# Side-chain requirements for a minibinder against an SCP2 domain

The binding site on this SCP2 domain-containing protein from Rhodobacterales poses a mixed chemical problem: a broad nonpolar surface, rich in leucine, isoleucine and methionine, is bordered by basic side chains and exposed backbone. All structures and binding effects described here are computational predictions, with no experimental measurement behind them.

Target sequence: MPLTHIAEKIERGLTKVPFEESLKLDCGEDGVIVLQDGMLSRDDVDTDCTIAMSHANLEKLMKGDLNPMTAFMMGKIKVSGDVSIAMRLGQLLKG

Starting binder: PSMRTVKMLAAAIVIAAIAVIIAFDDLDGAGGGERRRARRRLRRLRRIMDRAVDRLDRGMREYAA

Structure prediction before any mutation:
Amino acid sequence: MPLTHIAEKIERGLTKVPFEESLKLDCGEDGVIVLQDGMLSRDDVDTDCTIAMSHANLEKLMKGDLNPMTAFMMGKIKVSGDVSIAMRLGQLLKG
Amino acid sequence: PSMRTVKMLAAAIVIAAIAVIIAFDDLDGAGGGERRRARRRLRRLRRIMDRAVDRLDRGMREYAA
Repeated sequence: MPLTHIAEKIERGLTKVPFEESLKLDCGEDGVIVLQDGMLSRDDVDTDCTIAMSHANLEKLMKGDLNPMTAFMMGKIKVSGDVSIAMRLGQLLKG
Repeated sequence: PSMRTVKMLAAAIVIAAIAVIIAFDDLDGAGGGERRRARRRLRRLRRIMDRAVDRLDRGMREYAA
């Protein structure tokens, strides 16, 4: 599943979710997905929180084939910036 | 709680949150049995995220205290 396809699904899903925090999914050479001001962009700009991983691992994570806690402990996910963004995002979506 | 633990929980929450957003898109396109599966996945992801948020919130308060 290409990163563009993942971005399209997120963008459509955002029409149902009022997420306005500043977050980047950084897949390196395959590009980025930036969520900022309630919009999705592929422009690599600064954000308040960045989660970095390979495109292949992002696919596995979205399919449920890779546990995100295990992936982090294995060094497959890097987290930088304001982690309170993650808490606010989780509080918004936990129902 | 260590900063590593805080970052691990943050990663899990972000990944689960993205999966929830995608599940909303899947619901729009789904019919019949696929819709039911998407709803169950959505509920499970929200429960996982609720537990992770509680752990992160506790960890951040204990660190600040």

The 65-residue binder lays its first helix along the nonpolar surface, while its second runs beside the target's C-terminal stretch. Each variant adds one mutation to the incumbent, the best design so far, and is compared with it.

## Tryptophan in place of Ile13

In the modelled complex, tryptophan in place of Ile13 binds far less favorably than the starting design. This first-helix isoleucine rests on target Ala86, whereas the indole reaches target Leu89 and Gly90. Binder Val14, Ile15 and Ala17 all lose contacts, suggesting that the bulky ring unseats the helix.

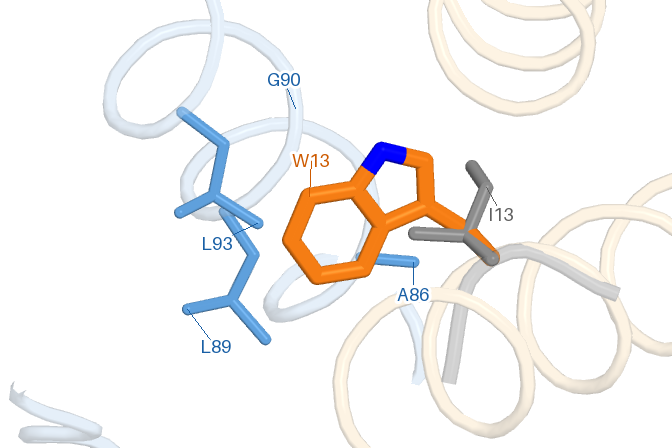
Tryptophan (orange) in place of Ile13 (gray), with target Ala86, Leu89, Gly90 and Leu93 in blue. Each close-up shows one of several predicted models, with close polar atoms joined by dashes; some don't hold up in repeat predictions, and the text doesn't count them.

## Phenylalanine in place of Met49

With phenylalanine in place of Met49, the binder is predicted to hold the target about as firmly. Both side chains reach from the second helix to target Gly90 and Leu93. Contacts shift along the first helix without evident benefit, and the starting design remains the incumbent.

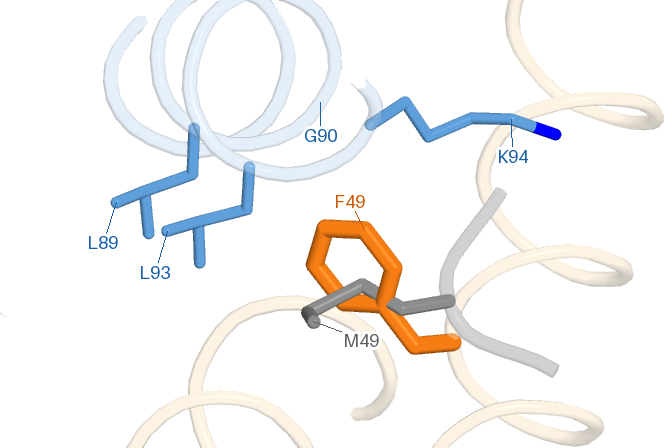
Phenylalanine in place of Met49, beside target Gly90 and Leu93.

## Glutamate in place of Arg4

Relative to the incumbent, glutamate in place of Arg4 is expected to bind about the same and is not kept. Near the start of the first helix, it retains contact with target Phe72 but loses Met73. The sign of the charge seems unimportant here.

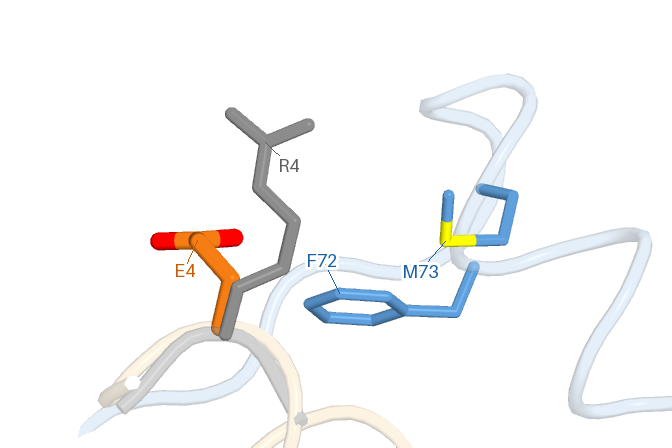
Glutamate in place of Arg4, with target Phe72 and Met73.

## Asparagine in place of Met49

The variant with asparagine in place of Met49 is computed to bind more favorably and becomes the incumbent. The amide gives up packing against target Leu93 and hydrogen-bonds to the backbone of target Gly90, a bond neither methionine nor phenylalanine makes.

The surrounding polar network also changes. Binder Arg46 and Asp50 gain hydrogen bonds to the backbone of target Lys94 and Gly95, respectively, and the salt bridge to Lys94 passes from binder Asp50 to Asp54. These bonds plausibly outweigh the lost packing.

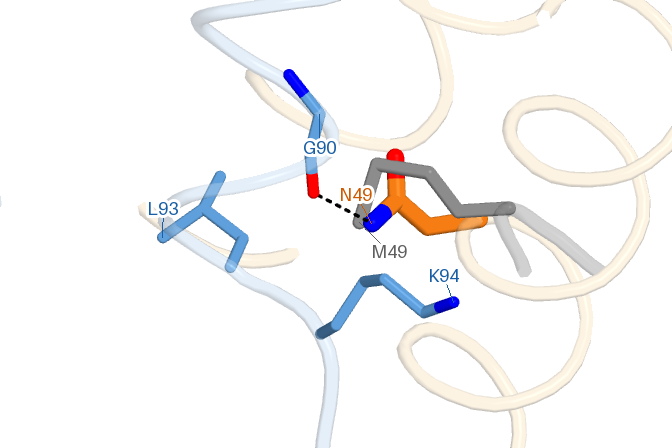
Asparagine in place of Met49, with target Gly90, Leu93 and Lys94.

## Histidine in place of Arg46

With histidine in place of Arg46, the binder's predicted hold is far weaker. The second-helix arginine hydrogen-bonds to the backbone of target Leu93 and Lys94, while histidine keeps only the contact with Gly95. It is probably too short to reach the same carbonyls.

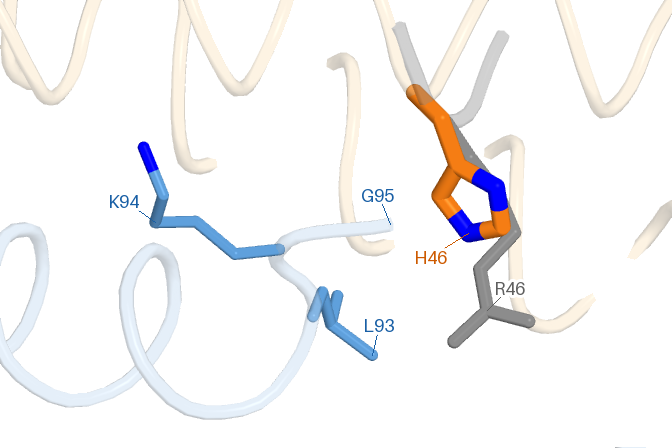
Histidine in place of Arg46, near target Leu93, Lys94 and Gly95.

## Glycine in place of Leu56

Glycine in place of Leu56 is expected to bind far worse than the incumbent. Leucine lies against target Met87, which glycine hardly reaches, and binder Ile21 and Arg46 also lose contacts. Both the missing side chain and a more flexible second helix may contribute.

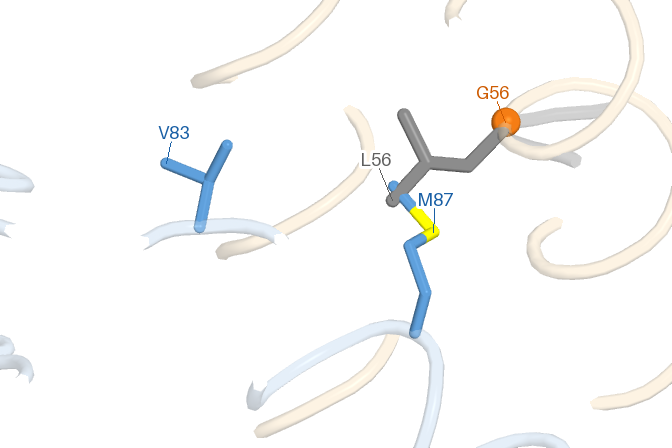
Glycine in place of Leu56, with target Val83 and Met87.

## Threonine in place of Ile15

In the modelled complex, threonine in place of Ile15 binds about as favorably, and the incumbent stands. Isoleucine touches target Met53, Leu61, Met62 and Pro68, of which threonine keeps only Leu61. Although binder Ala11 gains contact with target Phe72, the contacts do not readily explain this tolerance.

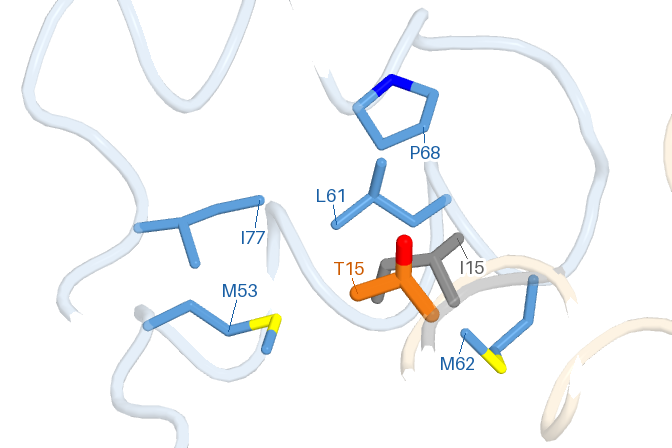
Threonine in place of Ile15, among target Met53, Leu61, Met62 and Pro68.

## Threonine in place of Ile18

With threonine in place of Ile18, the binder is predicted to hold the target far less firmly. This first-helix isoleucine sits among target Ile10, Leu25 and Met62, where burying a hydroxyl is likely costly. The variant yields no reliable model of the complex, so its contacts are unknown.

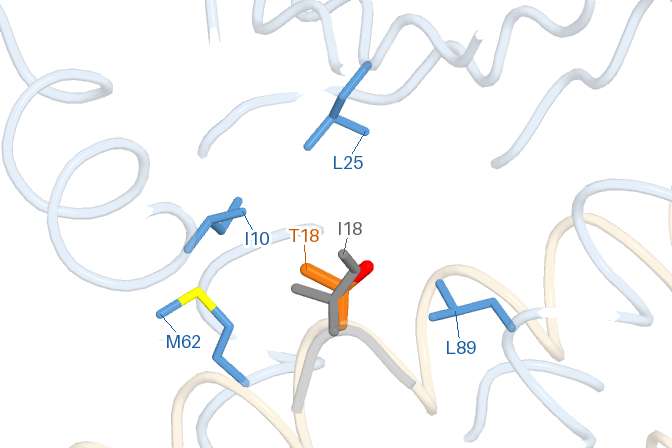
Threonine in place of Ile18, with target Ile10, Leu25 and Met62.

## Arginine in place of Asp54

Relative to the incumbent, arginine in place of Asp54 is expected to bind far worse. The salt bridge from the second helix to target Lys94 disappears, and arginine finds no lasting partner. Binder Asp50 also loses its hydrogen bond to target Gly95. A positive charge near the lysine may disturb this region.

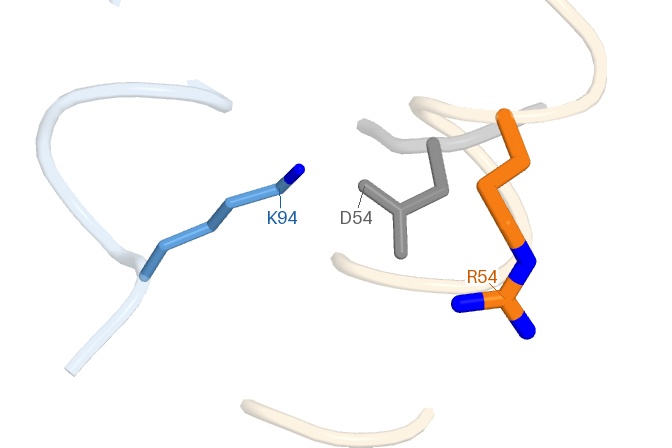
Arginine in place of Asp54, with target Lys94.

## Arginine in place of Ala19

The variant with arginine in place of Ala19 is computed to bind far more favorably and becomes the incumbent, retaining Asn49. Alanine only grazes target Met62 from the first helix, whereas arginine lies against it and hydrogen-bonds to its backbone. A long aliphatic stem ending in hydrogen-bond donors appears well suited to this edge of the nonpolar surface.

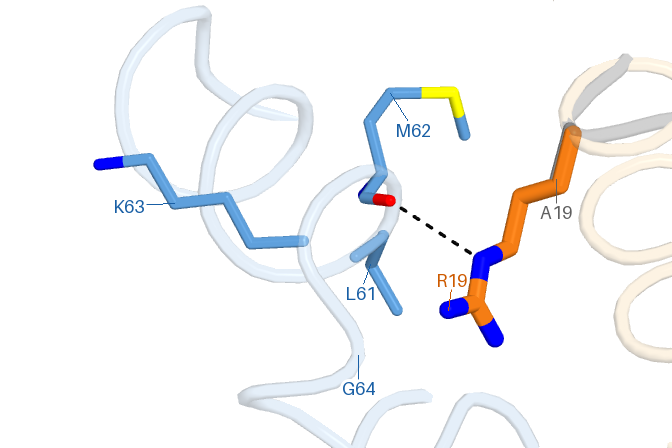
Arginine in place of Ala19, beside target Leu61, Met62, Lys63 and Gly64.

## Methionine in place of Ala11

With methionine in place of Ala11, the predicted hold is about as firm, so alanine stays. Methionine extends the contact with target Ile77 to Pro68, Phe72 and Val79. Binder Ala12, Ile15 and Asp57 lose contacts, however, which may cancel the gain.

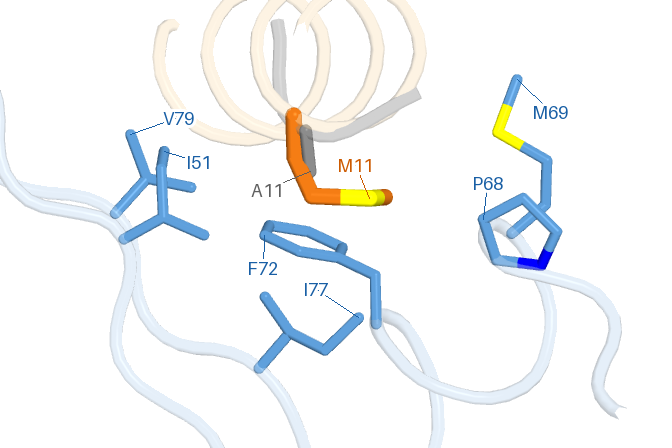
Methionine in place of Ala11, among target Pro68, Phe72, Ile77 and Val79.

## Tyrosine in place of Asp54

Tyrosine in place of Asp54 is expected to bind much like the incumbent and is not adopted. Like arginine, it loses the salt bridge to target Lys94 and forms no stable replacement. Arginine's penalty may therefore stem from its charge more than from the missing bridge, although that variant also lacks binder Arg19.

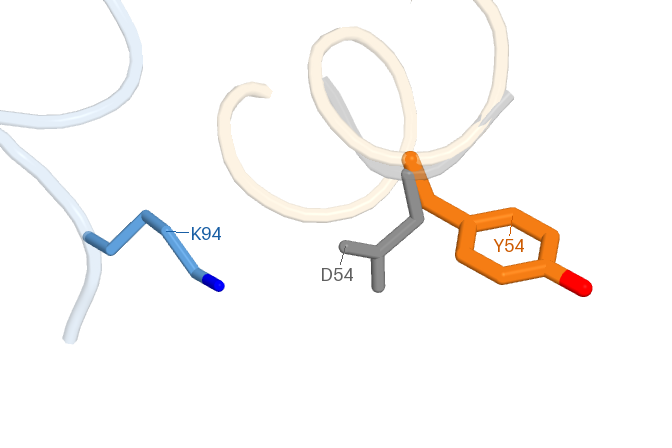
Tyrosine in place of Asp54, with target Lys94.

## Isoleucine in place of Met8

In the modelled complex, isoleucine in place of Met8 binds about as favorably, leaving the incumbent unchanged. The shorter, branched side chain still meets target Met69 and Phe72 from the first helix. It loses target Met73, a contact that appears dispensable.

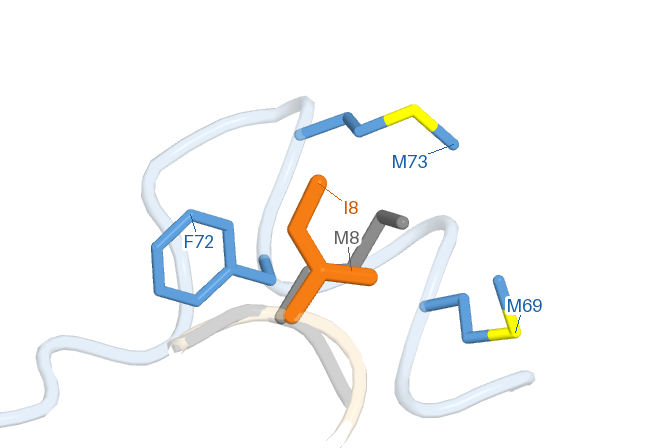
Isoleucine in place of Met8, with target Met69, Phe72 and Met73.

## Leucine in place of Lys7

With leucine in place of Lys7, the binder is predicted to hold about as firmly, and lysine is retained. Leucine reproduces the packing against target Phe72 and Val79 but cannot hydrogen-bond to the Val79 backbone. That bond seems to offer little net advantage.

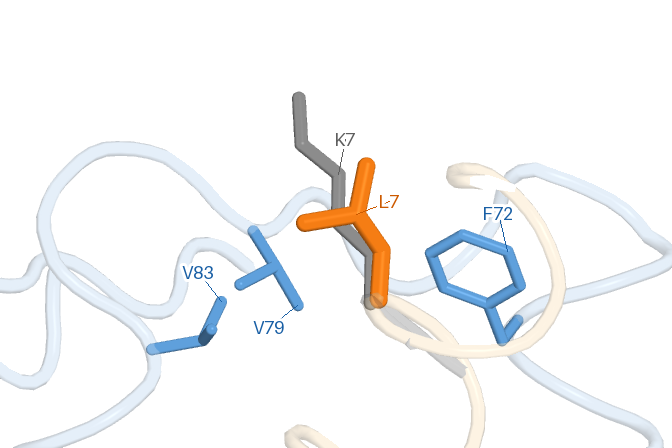
Leucine in place of Lys7, near target Phe72, Val79 and Val83.

## Valine in place of Ile13

Relative to the incumbent, valine in place of Ile13 is expected to bind better and is carried forward. By this stage isoleucine only brushes target Ala86, Met87 and Gly90, and valine likewise skims Ala86 and Gly90. The gains arise on the second helix, where binder Val53, Leu56 and Met60 pick up target Lys94, Ala86 and Ser84, respectively. A smaller residue may let that helix settle closer, consistent with the penalty for tryptophan.

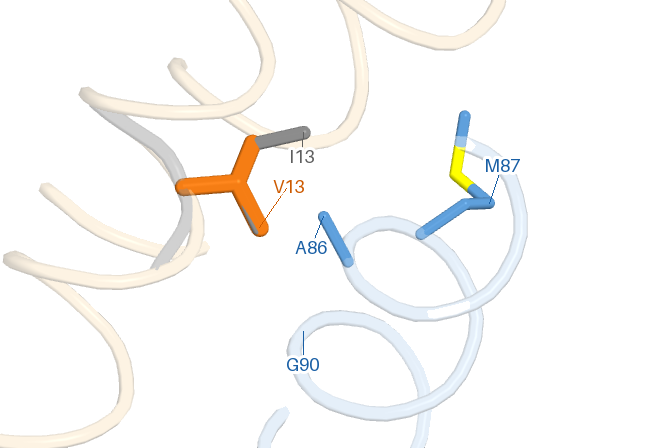
Valine in place of Ile13, with target Ala86, Met87 and Gly90.

## Arginine in place of Ile21

The variant with arginine in place of Ile21 is computed to bind far less favorably. The first-helix isoleucine nestles among target Ile10, Gly13, Leu14 and Leu93. Arginine instead lies against target Leu93 and Lys94 and bonds to their backbone, while binder Ala17, Val20 and Ile22 lose contacts. The new hydrogen bonds apparently cannot repay the vacated nonpolar patch.

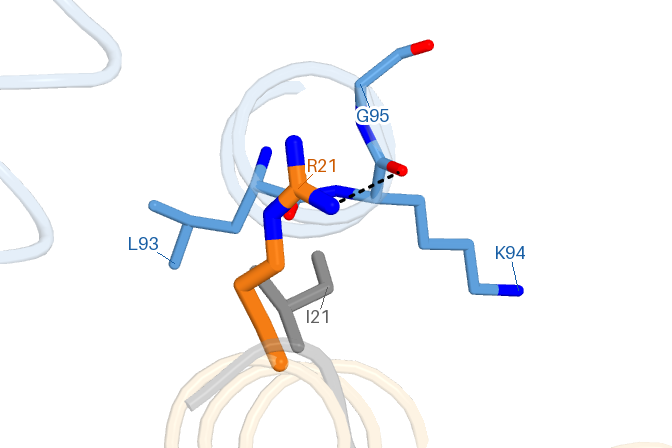
Arginine in place of Ile21, with the old binder laid onto the new pose beside target Leu93, Lys94 and Gly95.

## Alanine in place of Met8

With alanine in place of Met8, the predicted hold is about the same, and the incumbent stands. Alanine keeps target Met69 and Phe72 but loses Met73, while binder Leu9 and Ala12 gain contact with Met69. As with isoleucine, methionine's reach appears unnecessary.

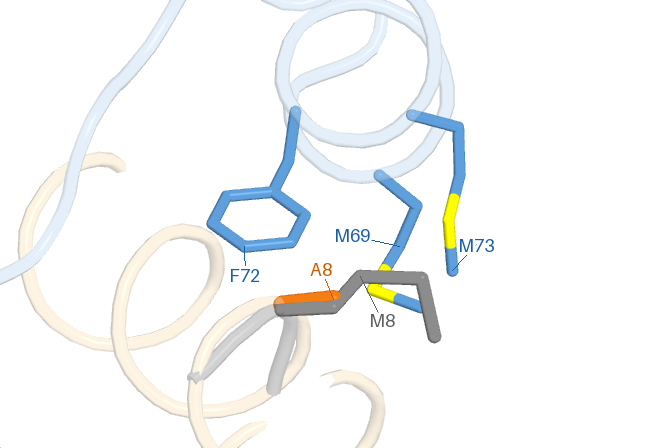
Alanine in place of Met8, with target Met69, Phe72 and Met73.

## The final design and what the target favors

The best design carries valine in place of Ile13, arginine in place of Ala19 and asparagine in place of Met49. It is predicted to bind far better than the start, and its interface is modelled with confidence.

Final binder: PSMRTVKMLAAAVVIAAIRVIIAFDDLDGAGGGERRRARRRLRRLRRINDRAVDRLDRGMREYAA

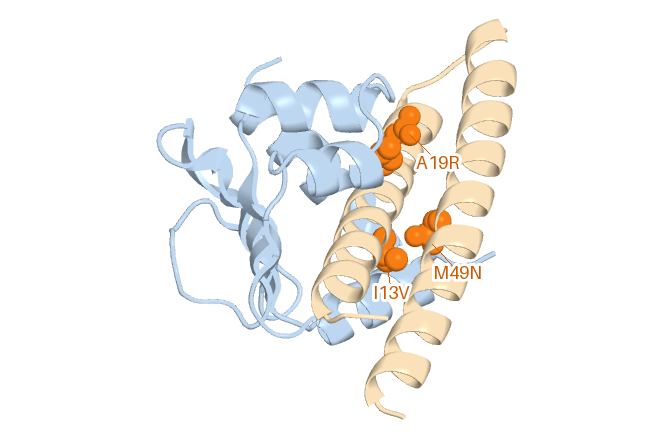
The final complex, with the target pale blue, the binder pale orange and side chains that differ from the start as orange spheres.

The predictions favor nonpolar side chains at binder positions 18 and 21, around target Ile10, and at 56, against target Met87. At the margins they favor donors that reach the target's backbone: binder Arg19 to Met62, Asn49 to Gly90, and Arg46 to Leu93 and Lys94. Binder position 13 does best with compact valine, while 4, 7, 8, 11 and 15 tolerate the single mutations tried, without gain. In the binder, the predictions argue against bulk at 13, polar or charged residues at 18 and 21, a shorter donor at 46, positive charge at 54 and glycine at 56.